# Recognition of a Flavobacterium glycoside hydrolase by a helical minibinder

A surface that mixes charged side chains, an aromatic ring and exposed loop backbone poses a problem of compatibility. A partner must cover the nonpolar atoms while leaving the neighboring polar groups either hydrated or paired. The site considered here, on a glycoside hydrolase family 19 catalytic domain-containing protein from Flavobacterium, presented such a mixture to an 88-residue minibinder.

Target sequence: MINRKFFFDQARITLFGGGFNAKQVNGLTTILEEWDKNYSHNDDRWLAYMLGTAHHETGRTMQPIEEWGKGKGRPYASRLKMSKDKNKKNIPYTDTTEVFYGRGFVQLTWYENYDKAGKKLNQDFLHNAAGVMEINNATKIMFYGMTEGWFTGAKLSNYFNSTTGDWKNARKIINGLDKWDLIKDHALKYYAALSHTV

Starting binder sequence: MTKKEIYKKMVEAARELAKVIAEFKDPDDLEQFEKFYKEYLGDNGSVDAVTFAFEKLQDLAKNLGISVEEYKDIRKEFNDLLKEYKAQ

Co-folded model of the target and the binder:
């Protein structure tokens, strides 16, 4: 069980410049509650890395955010599904008017991922894309996406297990290696803040 | 300048970049900045948050094909302010 007092006391100093606003507390609390409820027997480095990732991807707001420009200039904003074959063009869709630009803690993007999230959470995100911005939905999507490899095929268990602790290559769960060192730094500070249990 | 004054000037530089983008493509992009400002920046937001916003605005400008020449002075001002902030 996470010691929340110790976690917030440590994170406030090392990660948040000495203070929190209410939205940061709400975001952190929601993530910690999902962990305690559904993931508490897993490797704590998973939680630390997810917190570090959300920290980076949301600019430390710890709230679900929308992609700036709502995908303008990106193929997924042109009502295209992602082709599974790198040599083939993306495929248009006509079953919804929604656009599947980046949303949430980890920028859920593309028709297929919104469809998968909807099936996983038993909600119709294909006809209500904004629904992934609800903080409990955004939290569950981050947890499922990073534990099941929705974004790149890589997942937390590939990098943090009984034989491996790979803070650098865990970045590949979401993206290539851009900003891996910054995210590792955040994740290690979160890991230290998780070091006490009740 | 105080750290608070530097922060406020960094917010204004980010707003100016949002305005450049809005003038070229879509006034909705300025509205997204102003929503972020209202919810997360304000008068007492963090330098990290405004730096995040500025980076996202630059990414958006690139995705929309806006030449760096259209905002290079804004970028220089923001970077100089960030450097000054860190030096204090």
């Amino acid at each position: 069980m996470i010691n929340r007092k110790f976690f917030f006391d440590q994170a406030r100093i090392t990660l948040f410049g000495g203070g929190f606003n209410a939205k940061q507390v709400n975001g952190l609390t929601t993530i910690l509650e999902e962990w305690d409820k559904n993931y508490s027997h897993n490797d704590d480095r998973w939680l630390a890395y997810m917190l570090g990732t959300a920290h980076h991807e949301t600019g430390r707001t710890m709230q679900p955010i929308e992609e700036w420009g709502k995908g303008k200039g990106r193929p997924y904003a042109s009502r295209l599904k992602m082709s599974k074959d790198k040599n083939k063009k993306n495929i248009p869709y006509t079953d919804t008017t929604e656009v599947f630009y980046g949303r949430g803690f980890v920028q859920l993007t593309w028709y297929e991922n919104y469809d998968k999230a909807g099936k996983k959470l038993n909600q119709d995100f294909l006809h209500n894309a904004a629904g992934v911005m609800e903080i409990n939905n955004a939290t569950k999507i981050m947890f499922y996406g990073m534990t099941e490899g929705w974004f790149t095929g890589a997942k937390l268990s590939n990098y943090f297990n009984s034989t491996t602790g790979d803070w650098k290559n865990a970045r590949k769960i979401i993206n290539g290696l851009d900003k891996w060192d910054l995210i590792k730094d955040h994740a290690l500070k979160y890991y230290a803040a998780l070091s006490h249990t009740v | 300048m105080t750290k608070k004054e530097i922060y406020k000037k960094m917010v204004e530089a980010a707003r100016e970049l949002a305005k450049v983008i809005a003038e070229f493509k879509d006034p909705d992009d300025l509205e997204q900045f102003e929503k972020f400002y209202k919810e997360y920046l304000g008068d007492n937001g963090s330098v990290d948050a405004v730096t995040f916003a500025f980076e996202k605005l630059q990414d958006l400008a690139k995705n929309l094909g806006i030449s760096v020449e259209e905002y290079k002075d804004i970028r220089k001002e923001f970077n100089d302010l960030l450097k000054e902030y860190k030096a204090q």

In the starting complex, the binder's second and third helices surrounded target Trp68 with Gln32, Phe33, Phe36, Ala53, Lys56, Leu57 and Leu60. Binder Phe52 lay against target residues 57 to 59 and Ile65, while acidic binder side chains paired with target Lys23, Arg60 and Lys72.

All structures were computed, and each effect came from comparing predicted interfaces rather than from measurement. Every mutant was made from the best design so far and judged against it.

## The Trp68 contact and the binder's loops

Predicted affinity for the A53V mutant stayed about the same. Ala53, on the binder's third helix, rested against target Trp68, and valine kept that contact, suggesting room for a slightly larger nonpolar group. Elsewhere, binder Glu39 lost its salt bridge to target Lys23, and binder Asn63 left target Arg74. The starting design was retained.

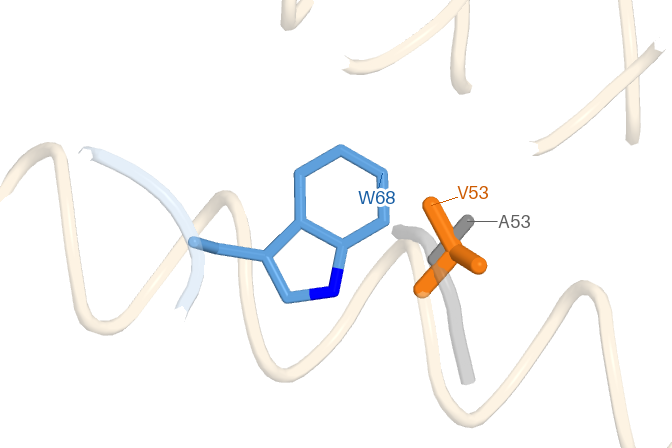
The A53V substitution beside target Trp68, with the old side chain in gray, the new one in orange and the target in blue. Dashes in these pictures mark polar contacts in a single prediction; the text follows the consensus of the predictions, so the two can differ.

Applied to this binder, D26N was predicted to be roughly neutral for binding. Asp26, in a binder loop, formed a salt bridge with target Lys72. Asparagine, similar in shape but uncharged, still lay against the lysine without the ion pair. The bridge from binder Asp48 to target Arg60 also disappeared, so neither pairing seemed essential in this setting.

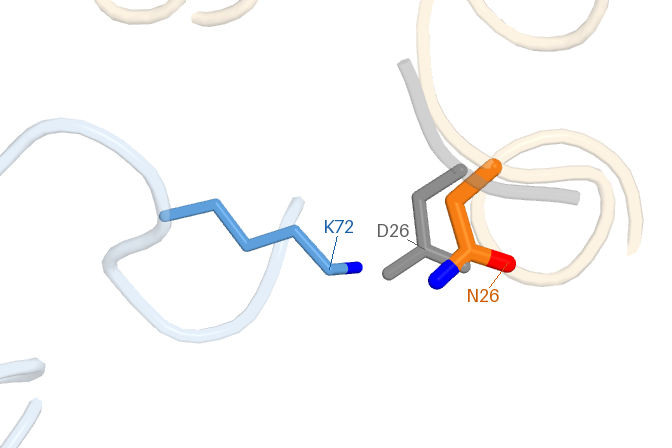
The D26N substitution beside target Lys72.

The D26N/L64F mutant was expected to bind less tightly than the best design so far. Asn26 now only grazed target Lys72, while Phe64, on the third helix, contacted that lysine as leucine had. Binder Asn63 gained a hydrogen bond to the Lys72 backbone, and binder Tyr40 lost contact with target Lys23. Since D26N alone was tolerated, the bulkier ring, by itself or in combination, was the likely liability.

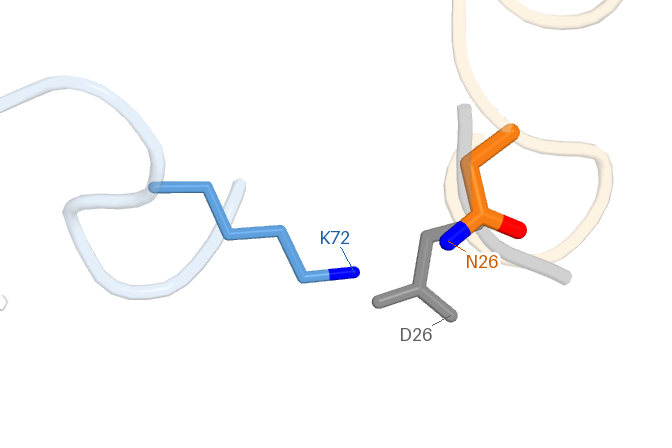
The D26N substitution of the D26N/L64F mutant, with target Lys72.

Predicted affinity was essentially unchanged by S46P. Ser46, in the loop preceding the binder's third helix, formed a hydrogen bond with target Arg60. Proline has no hydroxyl and made no persistent contact with the target, which suggested that the serine's bond contributed little on balance.

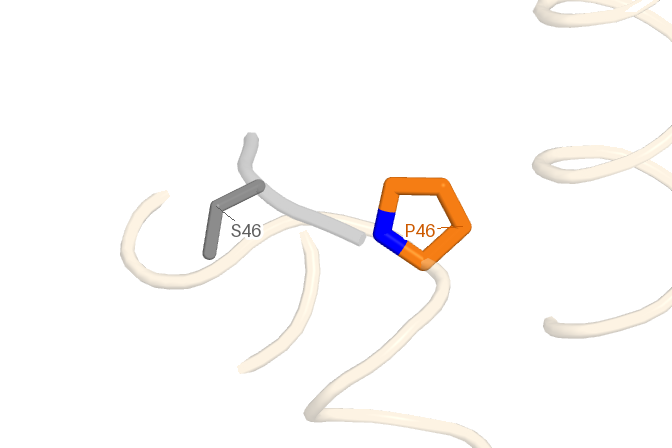
The S46P substitution, with the old binder superimposed on the new pose and no target residue near enough to be drawn.

## The third helix against Trp68

The K56V substitution was predicted to be strongly detrimental to binding. Binder Lys56 had lain against target Trp68, and with valine the binder could not be placed reliably on the target. Lysine offers a long run of methylene groups that can cover an indole ring, whereas valine is short and less favorable in a helix. Either difference could have mattered.

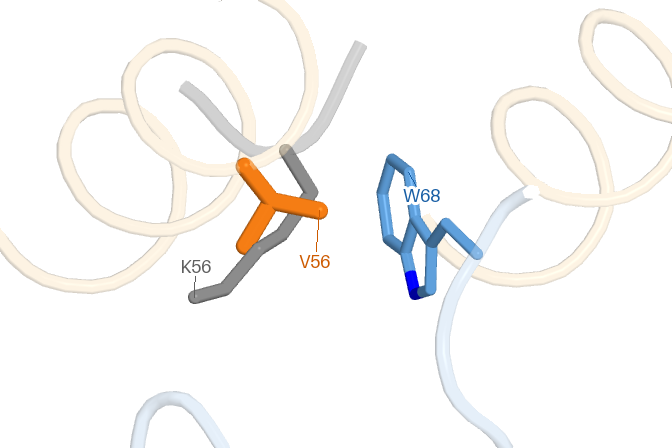
The K56V substitution beside target Trp68.

The A53G mutant was expected to bind about as well as the best design so far. Without its methyl group, binder residue 53 made only marginal contact with target Trp68, and the salt bridge between binder Asp48 and target Arg60 was lost. The other side chains around the indole apparently sufficed.

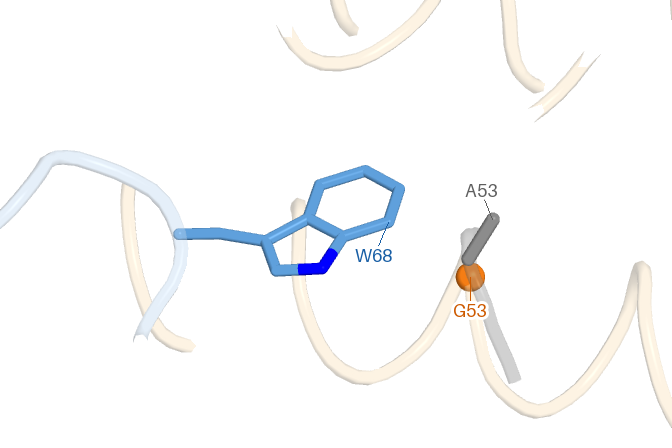
The A53G substitution beside target Trp68.

Predicted affinity for the A53E mutant fell sharply. Where alanine had touched target Trp68, glutamate left no dependable bound arrangement to examine. Given the tolerance for glycine and valine, a reasonable inference was that a longer, charged group could not be accommodated in the largely nonpolar space beside the ring. The starting sequence remained the best design so far.

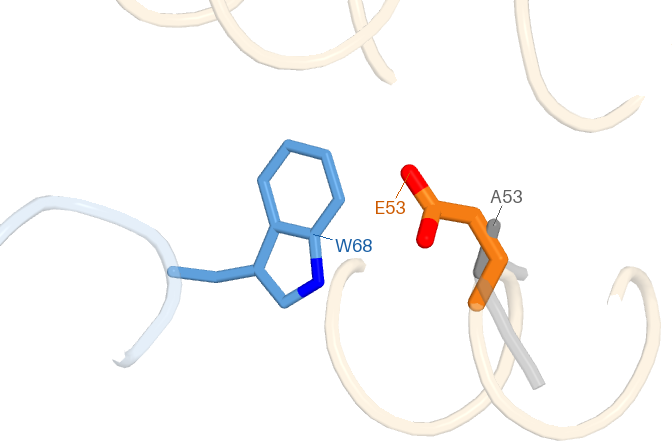
The A53E substitution beside target Trp68.

## The charged groups around Arg60 and Lys72

Together, F24K/D48E were predicted to be beneficial for binding. Position 24, on the binder's first helix, had no lasting target contact as either phenylalanine or lysine. On the third helix, Glu48 preserved aspartate's packing and salt bridge with target Arg60 and added a hydrogen bond to target His55. The reach of an extra methylene group offered a plausible explanation, although neither substitution was tested alone. Both were carried forward.

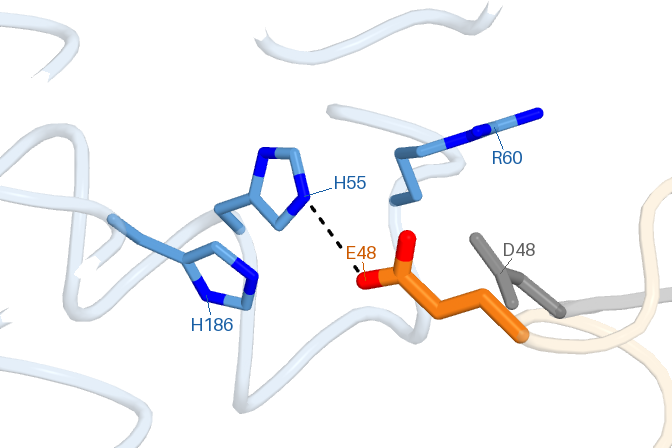
The D48E substitution among target His55, Arg60 and His186.

The D29A mutant was expected to bind more tightly than the best design so far. Asp29, on the binder's second helix, had formed a salt bridge with target Lys72, whereas alanine made no sustained contact. The neighboring binder residue Asp28 took up a bridge to that lysine, and binder Gln32 lost its hydrogen bond to the backbone of target Glu67. The lysine may have been better served by its new partner, but the contacts did not clearly explain the gain. D29A was kept.

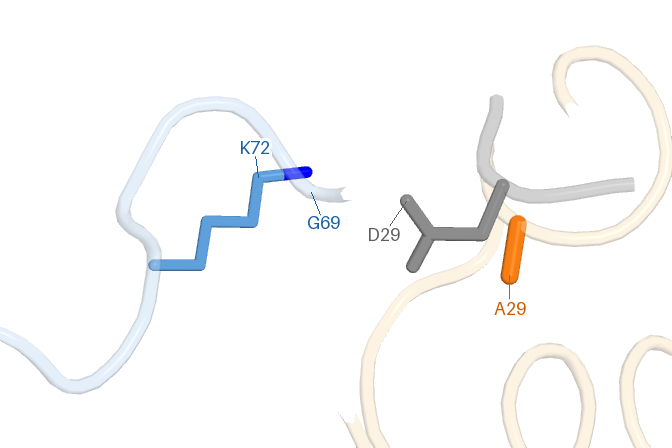
The D29A substitution near target Gly69 and Lys72.

## The Gly59 surface and its surroundings

Predicted affinity for the F52S mutant went down. Phe52, on the binder's third helix, had spread across target Glu57, Thr58, Gly59 and Ile65, while serine merely brushed target His56 and Gly59. A flat ring can lie close against backbone where glycine leaves it accessible. A new hydrogen bond from binder Lys56 to the backbone of target Glu57 apparently did not repay the lost coverage.

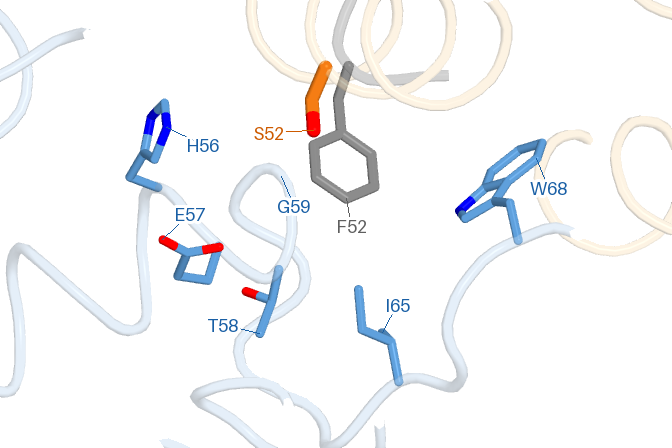
The F52S substitution with target residues His56 to Gly59, Ile65 and Trp68.

The E39D/A53L pair was predicted to be detrimental to binding. On the binder's second helix, shortening Glu39 to aspartate exchanged its salt bridge with target Lys23 for a backbone hydrogen bond. Leu53 maintained contact with target Trp68, and binder Tyr40 gained contact with target Gln63. Crowding by leucine or loss of the ion pair could have been responsible, and the two were not separated.

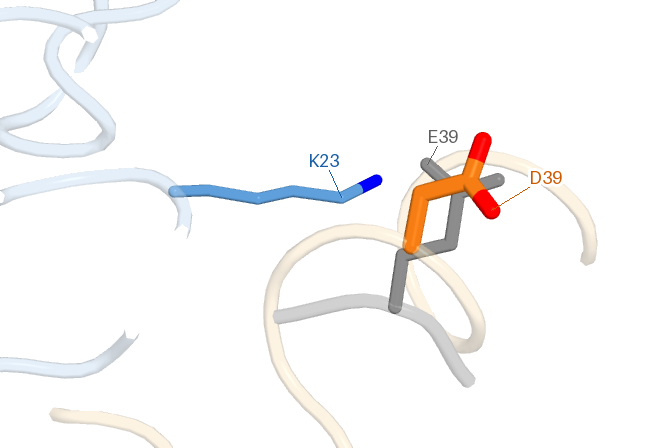
The E39D substitution beside target Lys23.

The F52T/L60Y mutant was expected to hold the target less tightly than the best design so far. Of the surface that phenylalanine had covered, Thr52 reached only target Gly59. Farther along the third helix, Tyr60 met target Trp68 and Gly69 as leucine had, and binder Lys56 again bonded to the backbone of target Glu57. The resemblance to F52S pointed to the missing ring, without excluding a cost from tyrosine.

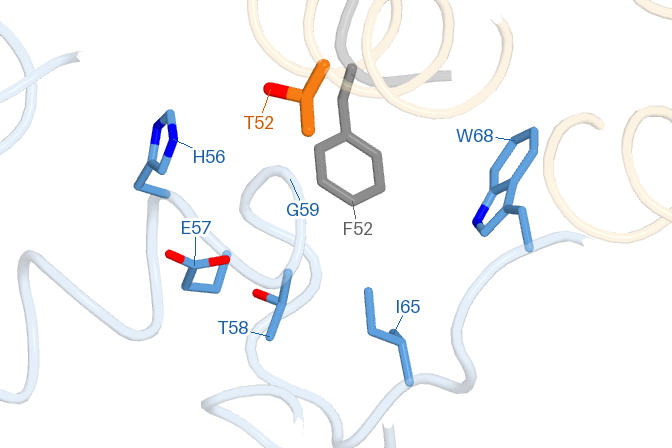
The F52T substitution with target residues His56 to Gly59, Ile65 and Trp68.

Predicted affinity for the S46Q/F52N mutant dropped steeply. Gln46 kept the binder loop's hydrogen bond to target Arg60, lay against that arginine and bonded to the backbone of target Phe16. Binder Gln32 regained its bond to the backbone of target Glu67, and binder Tyr40 met target Gln63. Asn52, however, retained only target Gly59. Added polar contacts seemed a poor exchange for aromatic packing, though the size of the loss could not be assigned to either substitution.

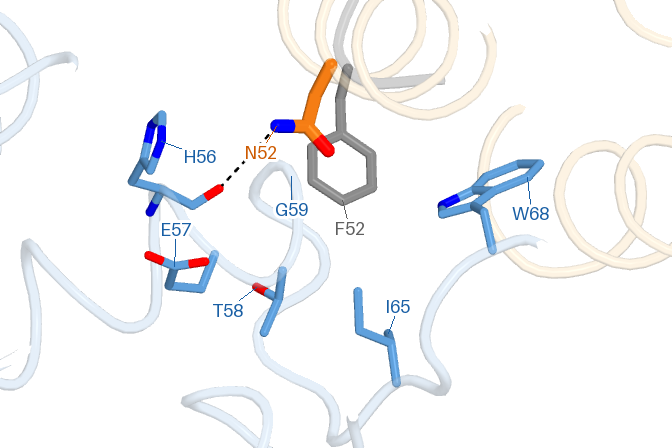
The F52N substitution with target residues His56 to Gly59, Ile65 and Trp68.

Applied to the best design so far, A49T was predicted to benefit binding. Ala49, early in the binder's third helix, had scarcely reached target Gly59, whereas threonine formed a hydrogen bond to its backbone. A short hydroxyl-bearing side chain suits an exposed peptide group, and this pairing probably contributed. Packing also shifted, as binder Tyr40 gained target Gln63 and Ile65 while binder Phe52 released Ile65. A49T was carried forward.

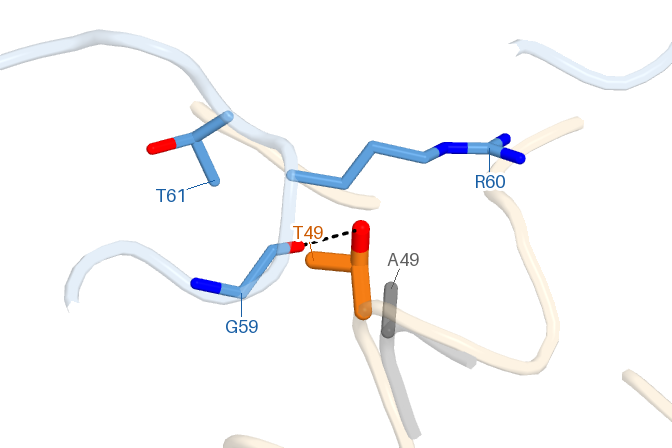
The A49T substitution beside target Gly59, Arg60 and Thr61.

## The polar rim and the flank of Trp68

The N63D mutant was expected to bind about as tightly as the best design so far. Asn63, late in the binder's third helix, lay against target Arg74. Aspartate kept that contact and added a salt bridge, but also brought its negative charge close to target Glu67. Attraction and repulsion may have roughly cancelled, and the substitution was not kept.

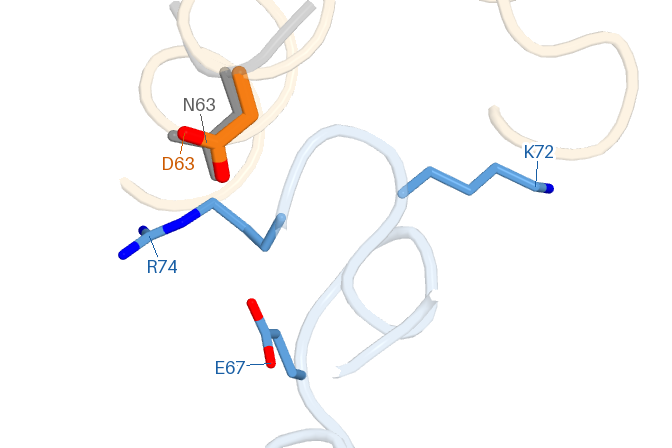
The N63D substitution among target Glu67, Lys72 and Arg74.

Predicted affinity for the L57V mutant remained much the same. Leucine and valine at this third-helix position both contacted target Trp68, so the smaller hydrocarbon appeared to cover the ring adequately. Leucine stayed in the design.

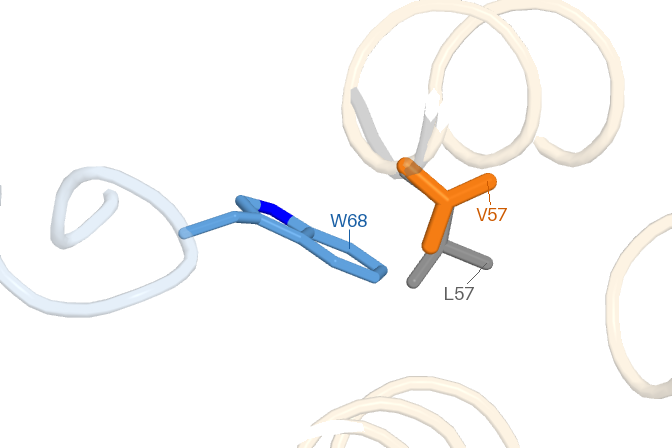
The L57V substitution beside target Trp68.

In combination, E39I/E48N were predicted to impair binding. Binder Glu39 by now only skimmed target Lys23, and isoleucine settled against that lysine. Binder Glu48 had been hydrogen bonded to target His55 and His186 while packing and pairing with Arg60. The shorter, neutral asparagine made only glancing contact with target Gly59 and Arg60. Loss of this polar network was the more evident explanation, although Ile39 may have shared the cost.

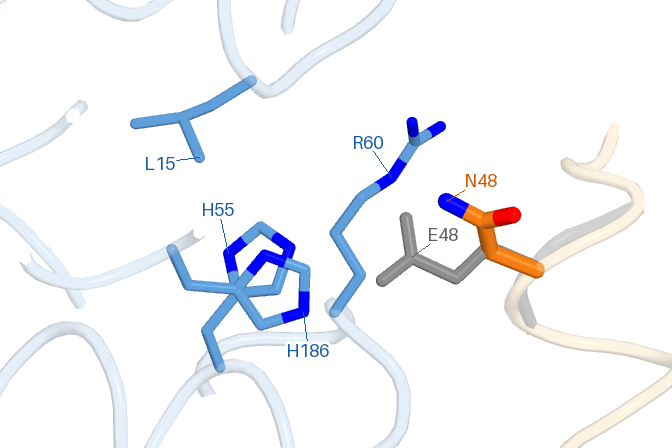
The E48N substitution with target Leu15, His55, Arg60 and His186.

The E55Q/L57V mutant was expected to bind roughly as well as the best design so far. Glu55, on the binder's third helix, had been at the limit of contact with target Lys179, and glutamine had no consistent partner. Val57 again rested against target Trp68. As L57V alone had been neutral, the charge at position 55 seemed to matter little. Neither substitution was retained.

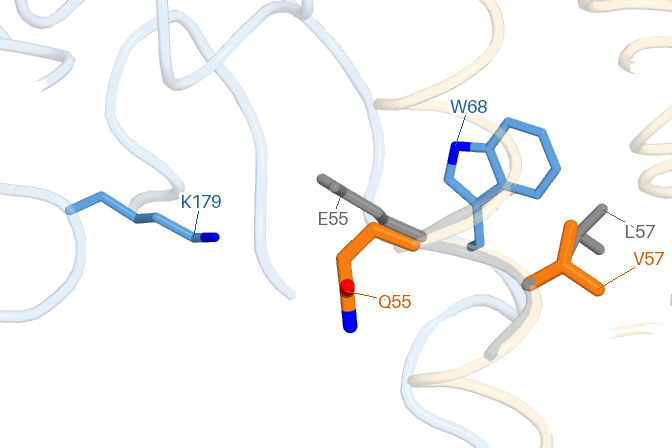
The E55Q/L57V substitutions with target Trp68 and Lys179.

## The interface as a whole

The best design overall was F24K/D29A/D48E/A49T. It was predicted to bind far better than the starting design, and its interface was modelled with confidence.

Final binder sequence: MTKKEIYKKMVEAARELAKVIAEKKDPDALEQFEKFYKEYLGDNGSVETVTFAFEKLQDLAKNLGISVEEYKDIRKEFNDLLKEYKAQ

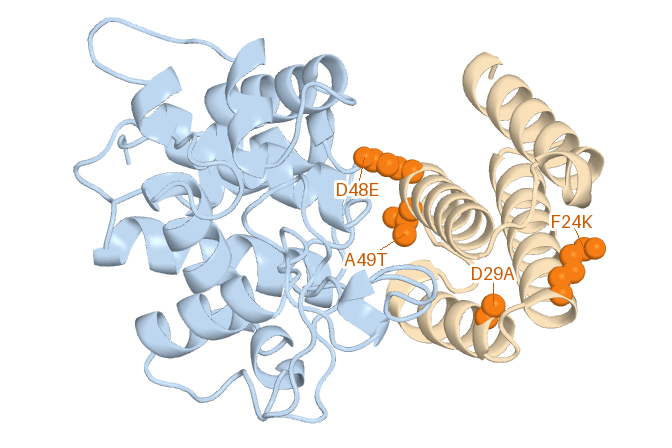
The whole final complex, with the target in pale blue, the binder in pale orange and the side chains that differ from the start as orange spheres.

The predictions favored a largely nonpolar enclosure for target Trp68, including the long side chain of binder Lys56 and a small, uncharged residue at position 53. Leucine or valine served at binder position 57. Binder Gln32, Phe33, Phe36 and Leu60 completed the enclosure, though their individual contributions were not isolated. Over target residues 57 to 59, the predictions preferred the broad ring of binder Phe52.

Beside this packing, the favored polar groups were a threonine at binder position 49 for the backbone of target Gly59, and a glutamate at position 48 long enough to join target Arg60, His55 and His186. Other ion pairs were less dependable guides. Alanine was preferred to aspartate at binder position 29, while removing or adding a charge at positions 26, 55 and 63 made little predicted difference.

The changes to avoid, according to the predictions, were valine at binder position 56, glutamate at 53 and small polar residues at 52, even when new hydrogen bonds appeared elsewhere. Larger side chains at positions 53, 60 and 64 also warranted caution, although they were disfavored only in combination with other substitutions.